# Designing a minibinder against CheD

The target was the probable chemoreceptor glutamine deamidase CheD from Planctomycetia.

Target sequence: MTTPRPAESARFHAAALGIGEIGVGRDQGQLRTFVGSCVGLALYDRRIRIAGLAHIMLPDSQGAGTPAGKYVDTAIPEMLRLLTALAGGATLRLSAKMAGGARMFATQAGIPIGDQNVRAIEQALGLLGIPVLARECGGSRGRRLSFDIATTELTIESLGLPPTTV

Starting minibinder, 75 residues: MKLRFRVNFEYMDDDEEFEFDMSGIYDADTDELINAEFDGDEEHTASDEKFEDFLKGAIDRVKDIAKYYLKKALQ

Modelled complex:
């Protein structure tokens, strides 16, 4: 008799990445998060089955810097460091998928924070030559994200809508 | 400095989904939310404890975002 799956359910909820957290894995598994104005950013190498997922909240650290995963300018370098270490000397050829950046926070000042997050991520990835192969950004709905390391599929679920996979 | 805001929060897990709006003013001098108002679906399947934990997190996130905007305004 295998152990009851309450550990898997608890691990599923406990393993969902919170704000500023980065998860990485190799070969198989799921990386999960829920985002509103934050962005879930997956970086992966399909050939060697290495991937990471970050839950990024703000476009730049403005000197704060911790946790690294909270800000675009610190999260992407940290993801690269973690993935490079996991690769164990193999050359990485990364692609990206991303979702989130919803307009769920409004103020009279400036561009919506979700839009700012998306812009900052695309700018950083562009400078690094990392192609974004799928993006489901903007809108006004929160998104539950699951990235499958083996298939490199990103499954996206919003309240009241059927899930989609990209 | 003060920042007027409105935010929509959504929560979803395997068992329950809910949403609500929050609006008010963030006061950077006190690090507090002033005149916070909530509008949304008050019926939910979450336990009171889970909802209260979510609300605490939502308040912290509002403060973080508001601080980000205010720091940008000072640059």
């Amino acid at each position: 008799m295998t152990t009851p799956r309450p550990a898997e359910s608890a691990r599923f909820h406990a393993a969902a990445l919170g704000i500023g957290e980065i998860g990485v894995g190799r070969d198989q598994g799921q990386l999960r998060t829920f985002v509103g104005s934050c962005v879930g950013l997956a970086l992966y190498d399909r050939r060697i089955r290495i991937a990471g997922l970050a839950h990024i909240m703000l476009p730049d650290s403005q000197g704060a810097g911790t946790p690294a995963g909270k800000y675009v300018d610190t999260a992407i370098p940290e993801m690269l460091r973690l993935l490079t270490a996991l690769a164990g000397g193999a050359t990485l050829r990364l692609s990206a998928k991303m979702a989130g950046g919803a307009r769920m926070f409004a103020t009279q000042a400036g561009i919506p924070i979700g839009d700012q997050n998306v812009r900052a991520i695309e700018q950083a990835l562009g400078l690094l030559g990392i192609p974004v192969l799928a993006r489901e950004c903007g809108g006004s709905r929160g998104r539950r994200l699951s990235f499958d390391i083996a298939t490199t599929e990103l499954t996206i679920e919003s309240l009241g809508l059927p899930p989609t996979t990209v | 400095m003060k920042l007027r805001f409105r935010v929509n929060f959504e929560y979803m897990d395997d068992d329950e989904e809910f949403e609500f709006d929050m609006s008010g003013i963030y006061d950077a001098d006190t690090d507090e939310l002033i005149n916070a108002e909530f509008d949304g679906d008050e019926e939910h399947t979450a336990s009171d404890e889970k909802f209260e934990d979510f609300l605490k997190g939502a308040i912290d996130r509002v403060k973080d975002i508001a601080k980000y905007y205010l720091k940008k305004a000072l640059q």

Every structure and every shift in binding described here was predicted by computation, and none was observed in an experiment.

## Round 1: K71E

After K71E, the binder was predicted to bind far more loosely. Lys71, on the binder's helix, had rested against the target's Gln62, and with glutamate there the complex could not be modelled reliably. Perhaps a negative charge was unwelcome in the neighborhood of the target's Asp60.

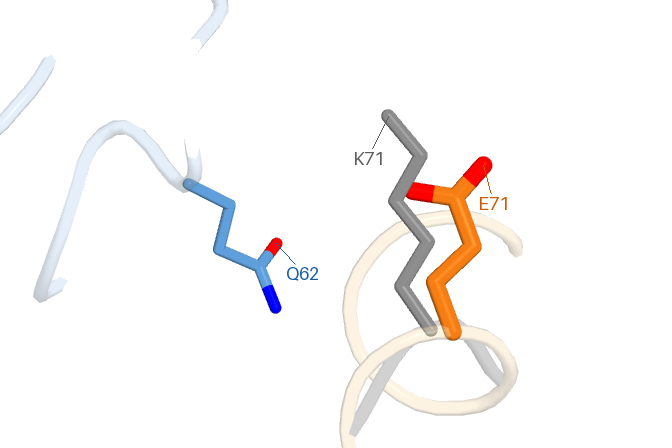
K71E overlaid on the parent's pose near Gln62, with the old side chain gray, the new one orange and target residues blue. Only one of the repeated predictions is pictured each time, with dashes for its possible hydrogen bonds; the text follows the consensus of the predictions, so the two can differ.

## Round 2: E17I

Predicted binding after E17I was about the same. On the binder's second strand, isoleucine leaned on the target's Leu159 as glutamate had, while the binder's Glu10 lost touch with that leucine. A greasier side chain seemed to buy nothing, and the parent stayed.

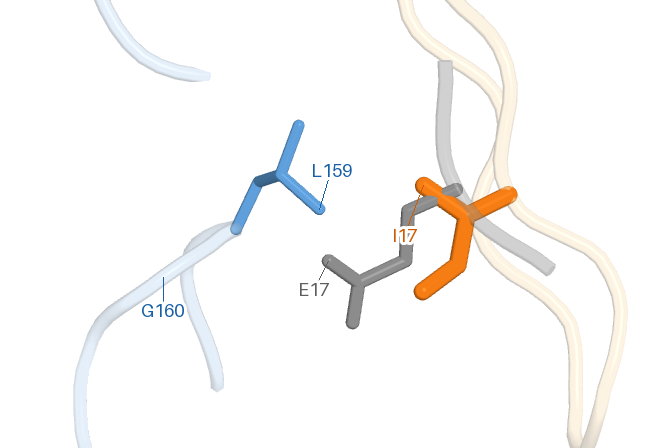
E17I beside the target's Leu159 and Gly160.

## Round 3: Y68L

Given Y68L, the binder was expected to bind the target much worse. Tyr68 had reached from the helix to the target's Leu58, Pro59, Gln62 and Ile113, and hydrogen-bonded to Asp60 and Gln116. The variant had no dependable placement, probably because leucine offered neither a broad ring nor a polar group.

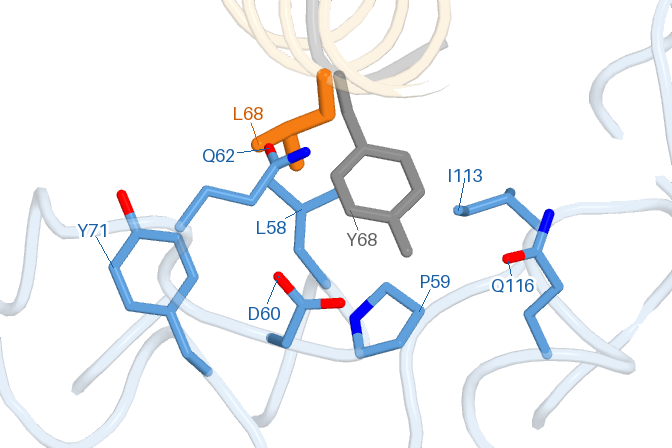
Y68L overlaid on the parent's pose, with target residues including Pro59, Asp60, Ile113 and Gln116.

## Round 4: Y11W

Y11W gave what was likely a far poorer binder than the parent. Tyr11, on the first strand, had made no consistent contact with the target, yet tryptophan left the binding mode uncertain. The contacts offered no explanation.

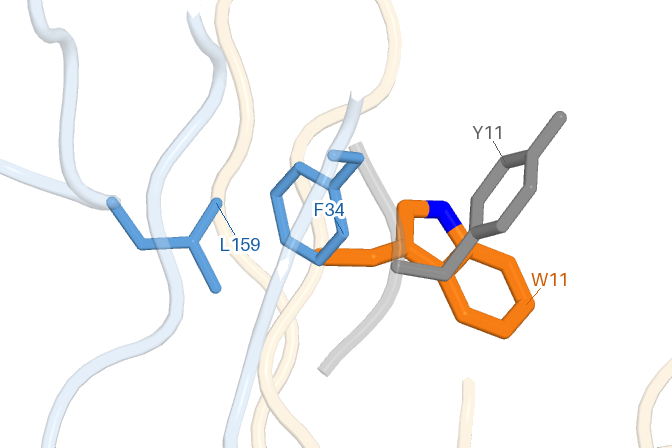
Y11W overlaid on the parent's pose near the target's Phe34 and Leu159.

## Round 5: L3Q

L3Q left the binder much weaker in the predictions. Leu3, early in the first strand, had lain against the target's Thr107, and no convincing complex emerged with glutamine. A polar amide may have spoiled that packing or unsettled the strand itself.

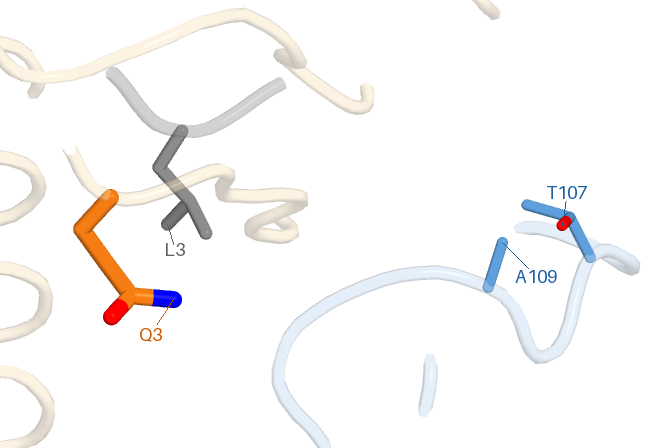
L3Q beside the target's Thr107 and Ala109.

## Round 6: E17R

Our calculations indicated that E17R strongly disfavored complex formation. Glu17's contact with the target's Leu159 gave way to a model too uncertain to read. Since isoleucine had been tolerated, losing the acid was an unlikely cause. Arginine's length or positive charge was the better suspect, particularly with the target's Arg144 in the same region.

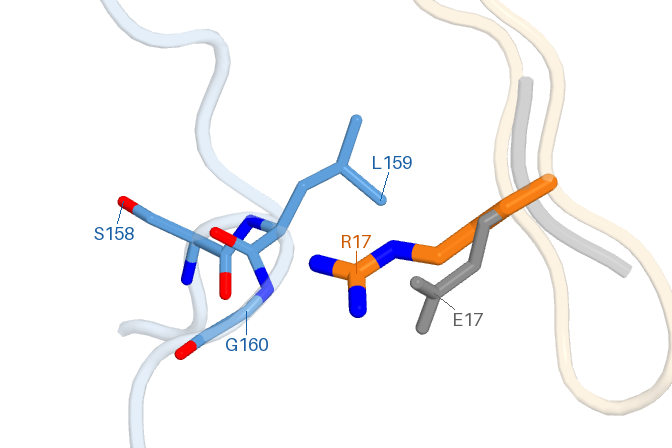
E17R overlaid on the parent's pose near the target's Ser158, Leu159 and Gly160.

## Round 7: E10V

After E10V, the binder was expected to hold on far more loosely. From the first strand, Glu10 had packed against the target's Phe34, Met104, Arg141 and Leu159, formed a salt bridge with Arg141 and hydrogen-bonded to the Gly142 backbone. Valine yielded no trustworthy complex, presumably being too short and nonpolar to engage that loop.

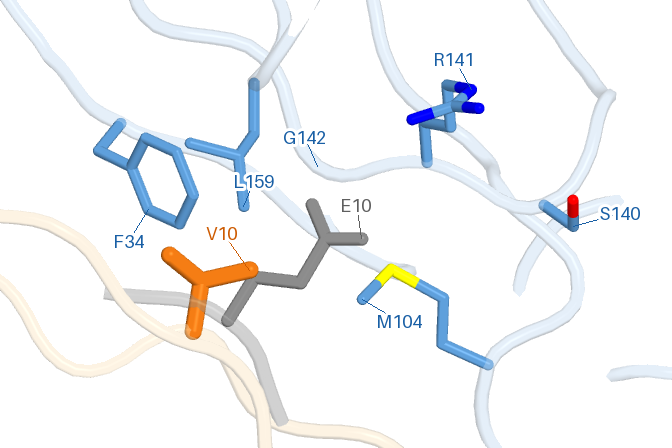
E10V with target residues including Phe34, Met104, Arg141 and Gly142.

## Round 8: Y68W

Computed binding after Y68W was stronger. Tryptophan kept tyrosine's packing against the target's Leu58, Pro59, Gln62 and Ile113. It now packed against Gln116 instead of hydrogen-bonding to it, and made a hydrogen bond to the Asp60 backbone. Set beside leucine, this suggested that the site rewarded a broad ring able to donate a hydrogen bond. This variant became the parent.

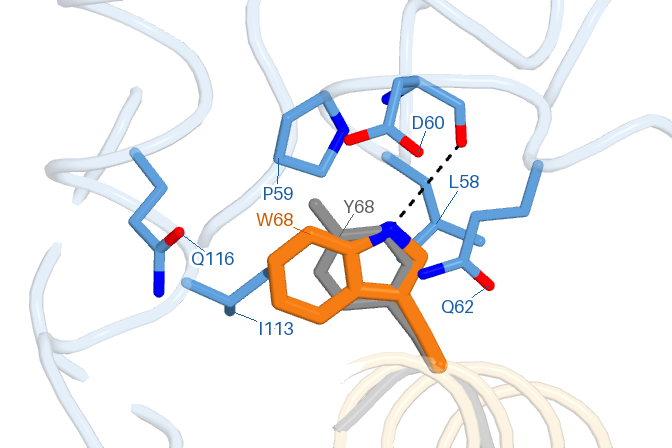
Y68W among the target's Leu58, Pro59, Asp60, Gln62, Ile113 and Gln116.

## Round 9: V7A

With V7A added, the binder was predicted to bind the target better. Valine and alanine both touched the target's Phe105 from the first strand, so the contacts did not account for the gain. Possibly the smaller side chain let the ring settle more comfortably. We carried Ala7 forward with Trp68.

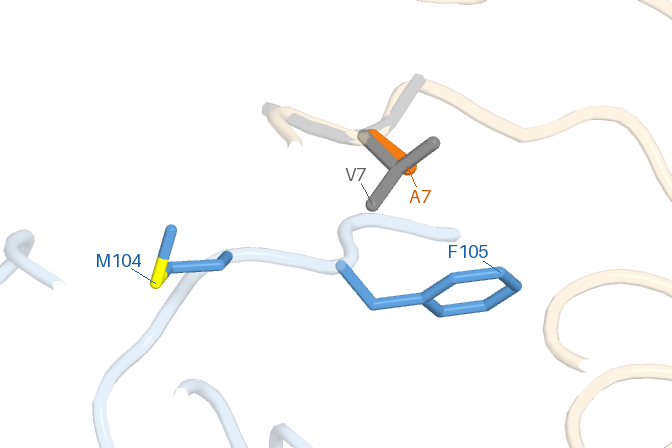
V7A beside the target's Met104 and Phe105.

## Round 10: K72L

K72L made for a far poorer binder than the parent, according to the model. Lys72, on the helix, only grazed the target's Gln62 in the parent, and the leucine variant could not be placed with confidence. So faint a contact hardly explained the drop, though this lysine had paired with the target's Asp60 in the starting design, and its charge may still have mattered.

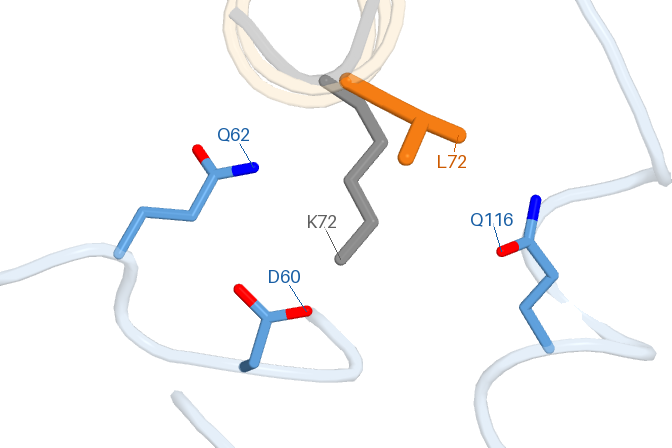
K72L overlaid on the parent's pose near the target's Asp60, Gln62 and Gln116.

## Round 11: K71M

K71M left a binder predicted to be about equally good. Methionine gave up lysine's contact with the target's Gln62 and found no lasting replacement. That contact therefore looked dispensable, which pointed to the added negative charge as the trouble in round 1. The parent kept Lys71.

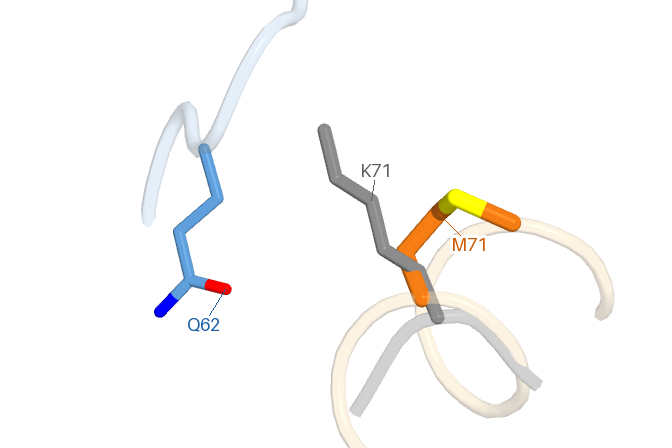
K71M beside the target's Gln62.

## Round 12: Y69F

Our calculations indicated that Y69F disfavored complex formation. On the helix, phenylalanine preserved tyrosine's packing against the target's Phe105, Thr107 and Ile113. It lost contact with Ala109 and Gly110, along with the hydrogen bonds to the backbone of Ile111 and Ile113. The hydroxyl had apparently been pinning that target loop, so Tyr69 stayed.

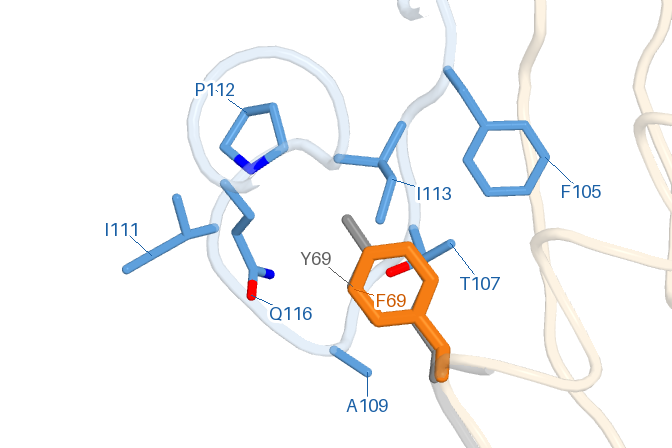
Y69F with target residues including Phe105, Thr107, Ile111 and Ile113.

## Round 13: R61Q

After R61Q, the binder was predicted to bind tighter. Glutamine on the helix packed against the target's Ile19 and Met57, just as arginine had. Elsewhere, the binder's Met12 traded the target's Arg144 for Ser158, and its Tyr69 let go of Gly110. None of this clearly explained the gain, but a neutral side chain may have suited these hydrophobic partners better. Gln61 joined the parent.

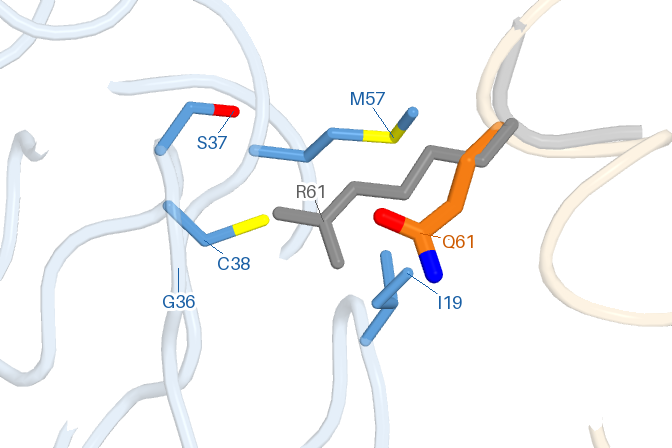
R61Q with target residues including Ile19, Cys38 and Met57.

## Round 14: Q61K

Modelled binding after Q61K was weaker. Lysine still met the target's Ile19 and Met57, and the binder's Lys72 gained a hydrogen bond to Gln116. However, the binder's Trp68 lost its packing against Asp60 and its backbone hydrogen bond to Gln62. With both arginine and lysine behind glutamine, positive charge seemed a poor fit here, and we kept Gln61.

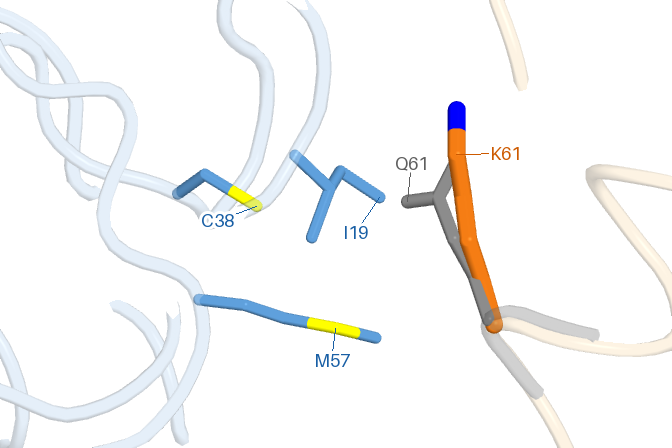
Q61K beside the target's Ile19, Cys38 and Met57.

## Round 15: I65S

Given I65S, the binder was expected to bind much worse. Ile65 had projected from the helix among the target's Met57, Phe105 and Ile113, and serine left no credible bound arrangement. A small polar residue probably opened a gap in this hydrophobic cluster.

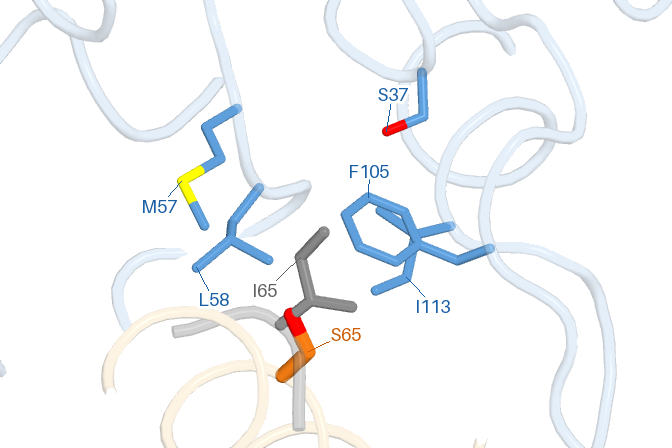
I65S with target residues including Met57, Phe105 and Ile113.

## Round 16: A66S

The A66S binder was likely on par with the parent. Alanine and serine alike only brushed the target's Phe105 from the helix. One step along from Ile65, a hydroxyl seemed harmless, presumably because this position contributed so little contact. The change was not kept.

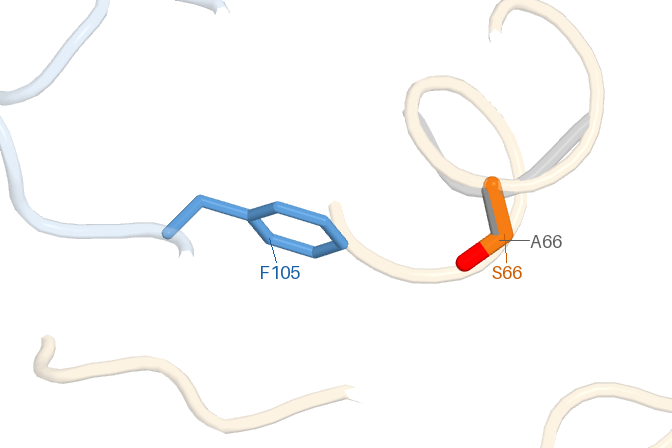
A66S beside the target's Phe105.

## Round 17: E10Q

E10Q left the binder about as good in the predictions. Glutamine lost the salt bridge to the target's Arg141 and the contact with Phe34. It still packed against Met104 and Arg141, kept the hydrogen bond to the Gly142 backbone and added one to that of Ser140. Taken with valine, this suggested that reach and hydrogen bonding mattered more than charge. Glu10 remained in the parent.

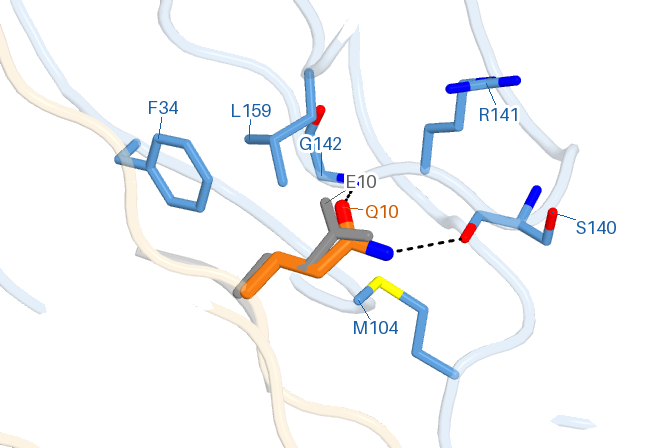
E10Q with target residues including Met104, Ser140, Arg141 and Gly142.

## Round 18: R6A

Our calculations indicated that R6A was roughly neutral toward complex formation. This first-strand position hydrogen-bonded to the target's Ala106, backbone to backbone, which alanine could do as readily as arginine. The binder's Tyr69 also regained contact with the target's Gly110. The arginine side chain looked expendable, but the parent stood.

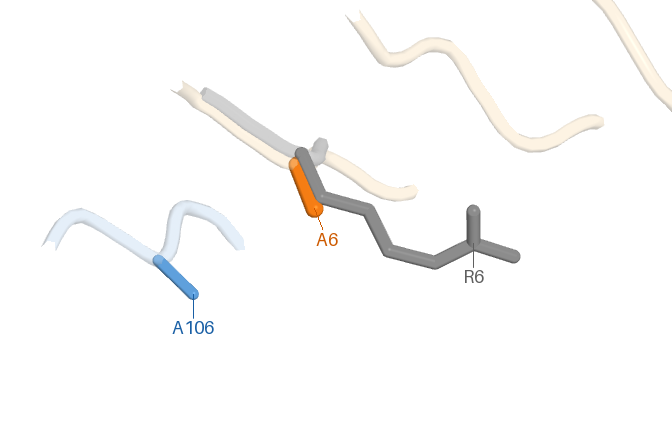
R6A beside the target's Ala106.

## What the target wanted

The best design combined V7A, R61Q and Y68W. Its modelled interface was a confident one, and it was predicted to bind far better than the starting design.

Final sequence: MKLRFRANFEYMDDDEEFEFDMSGIYDADTDELINAEFDGDEEHTASDEKFEDFLKGAIDQVKDIAKWYLKKALQ

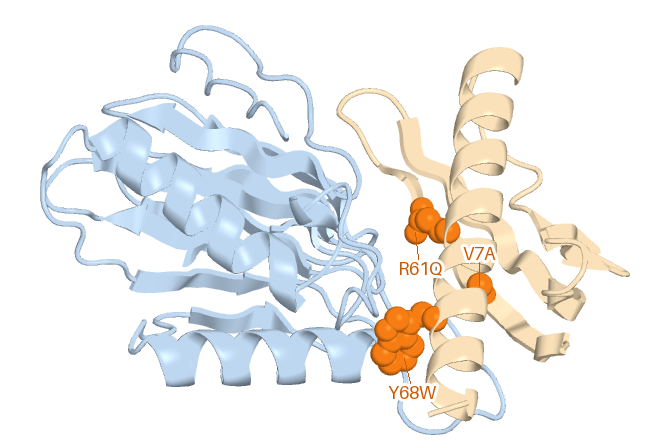
The final complex, with the target pale blue, the binder pale orange and the side chains that differ from the start as orange spheres.

The predictions favored a binder that gripped the target's Phe105 region with both a strand and a helix. Along the strand, binder positions 4, 6 and 8 made backbone hydrogen bonds with the target's Thr107, Ala106 and Met104. Position 3 did better with hydrophobic leucine, position 7 with small alanine, and position 10 with a long polar side chain, charged or not, reaching the target's Gly142. The binder's Met12 also packed against the target's Phe34 and Leu159, and its Asp14 and Asp64 paired with Arg144 and Lys70, though these were never varied.

On the helix, the predictions favored neutral glutamine at 61, a bulky hydrophobe at 65, tryptophan at 68, tyrosine with its hydroxyl at 69, and lysine at 72. Positions 6, 17, 66 and 71 each tolerated a replacement. The changes to avoid were positive charge at 17 or 61, negative charge at 71, polar residues at 3 or 65, aliphatic residues at 10, 68 or 72, and, for reasons the contacts never revealed, tryptophan at 11.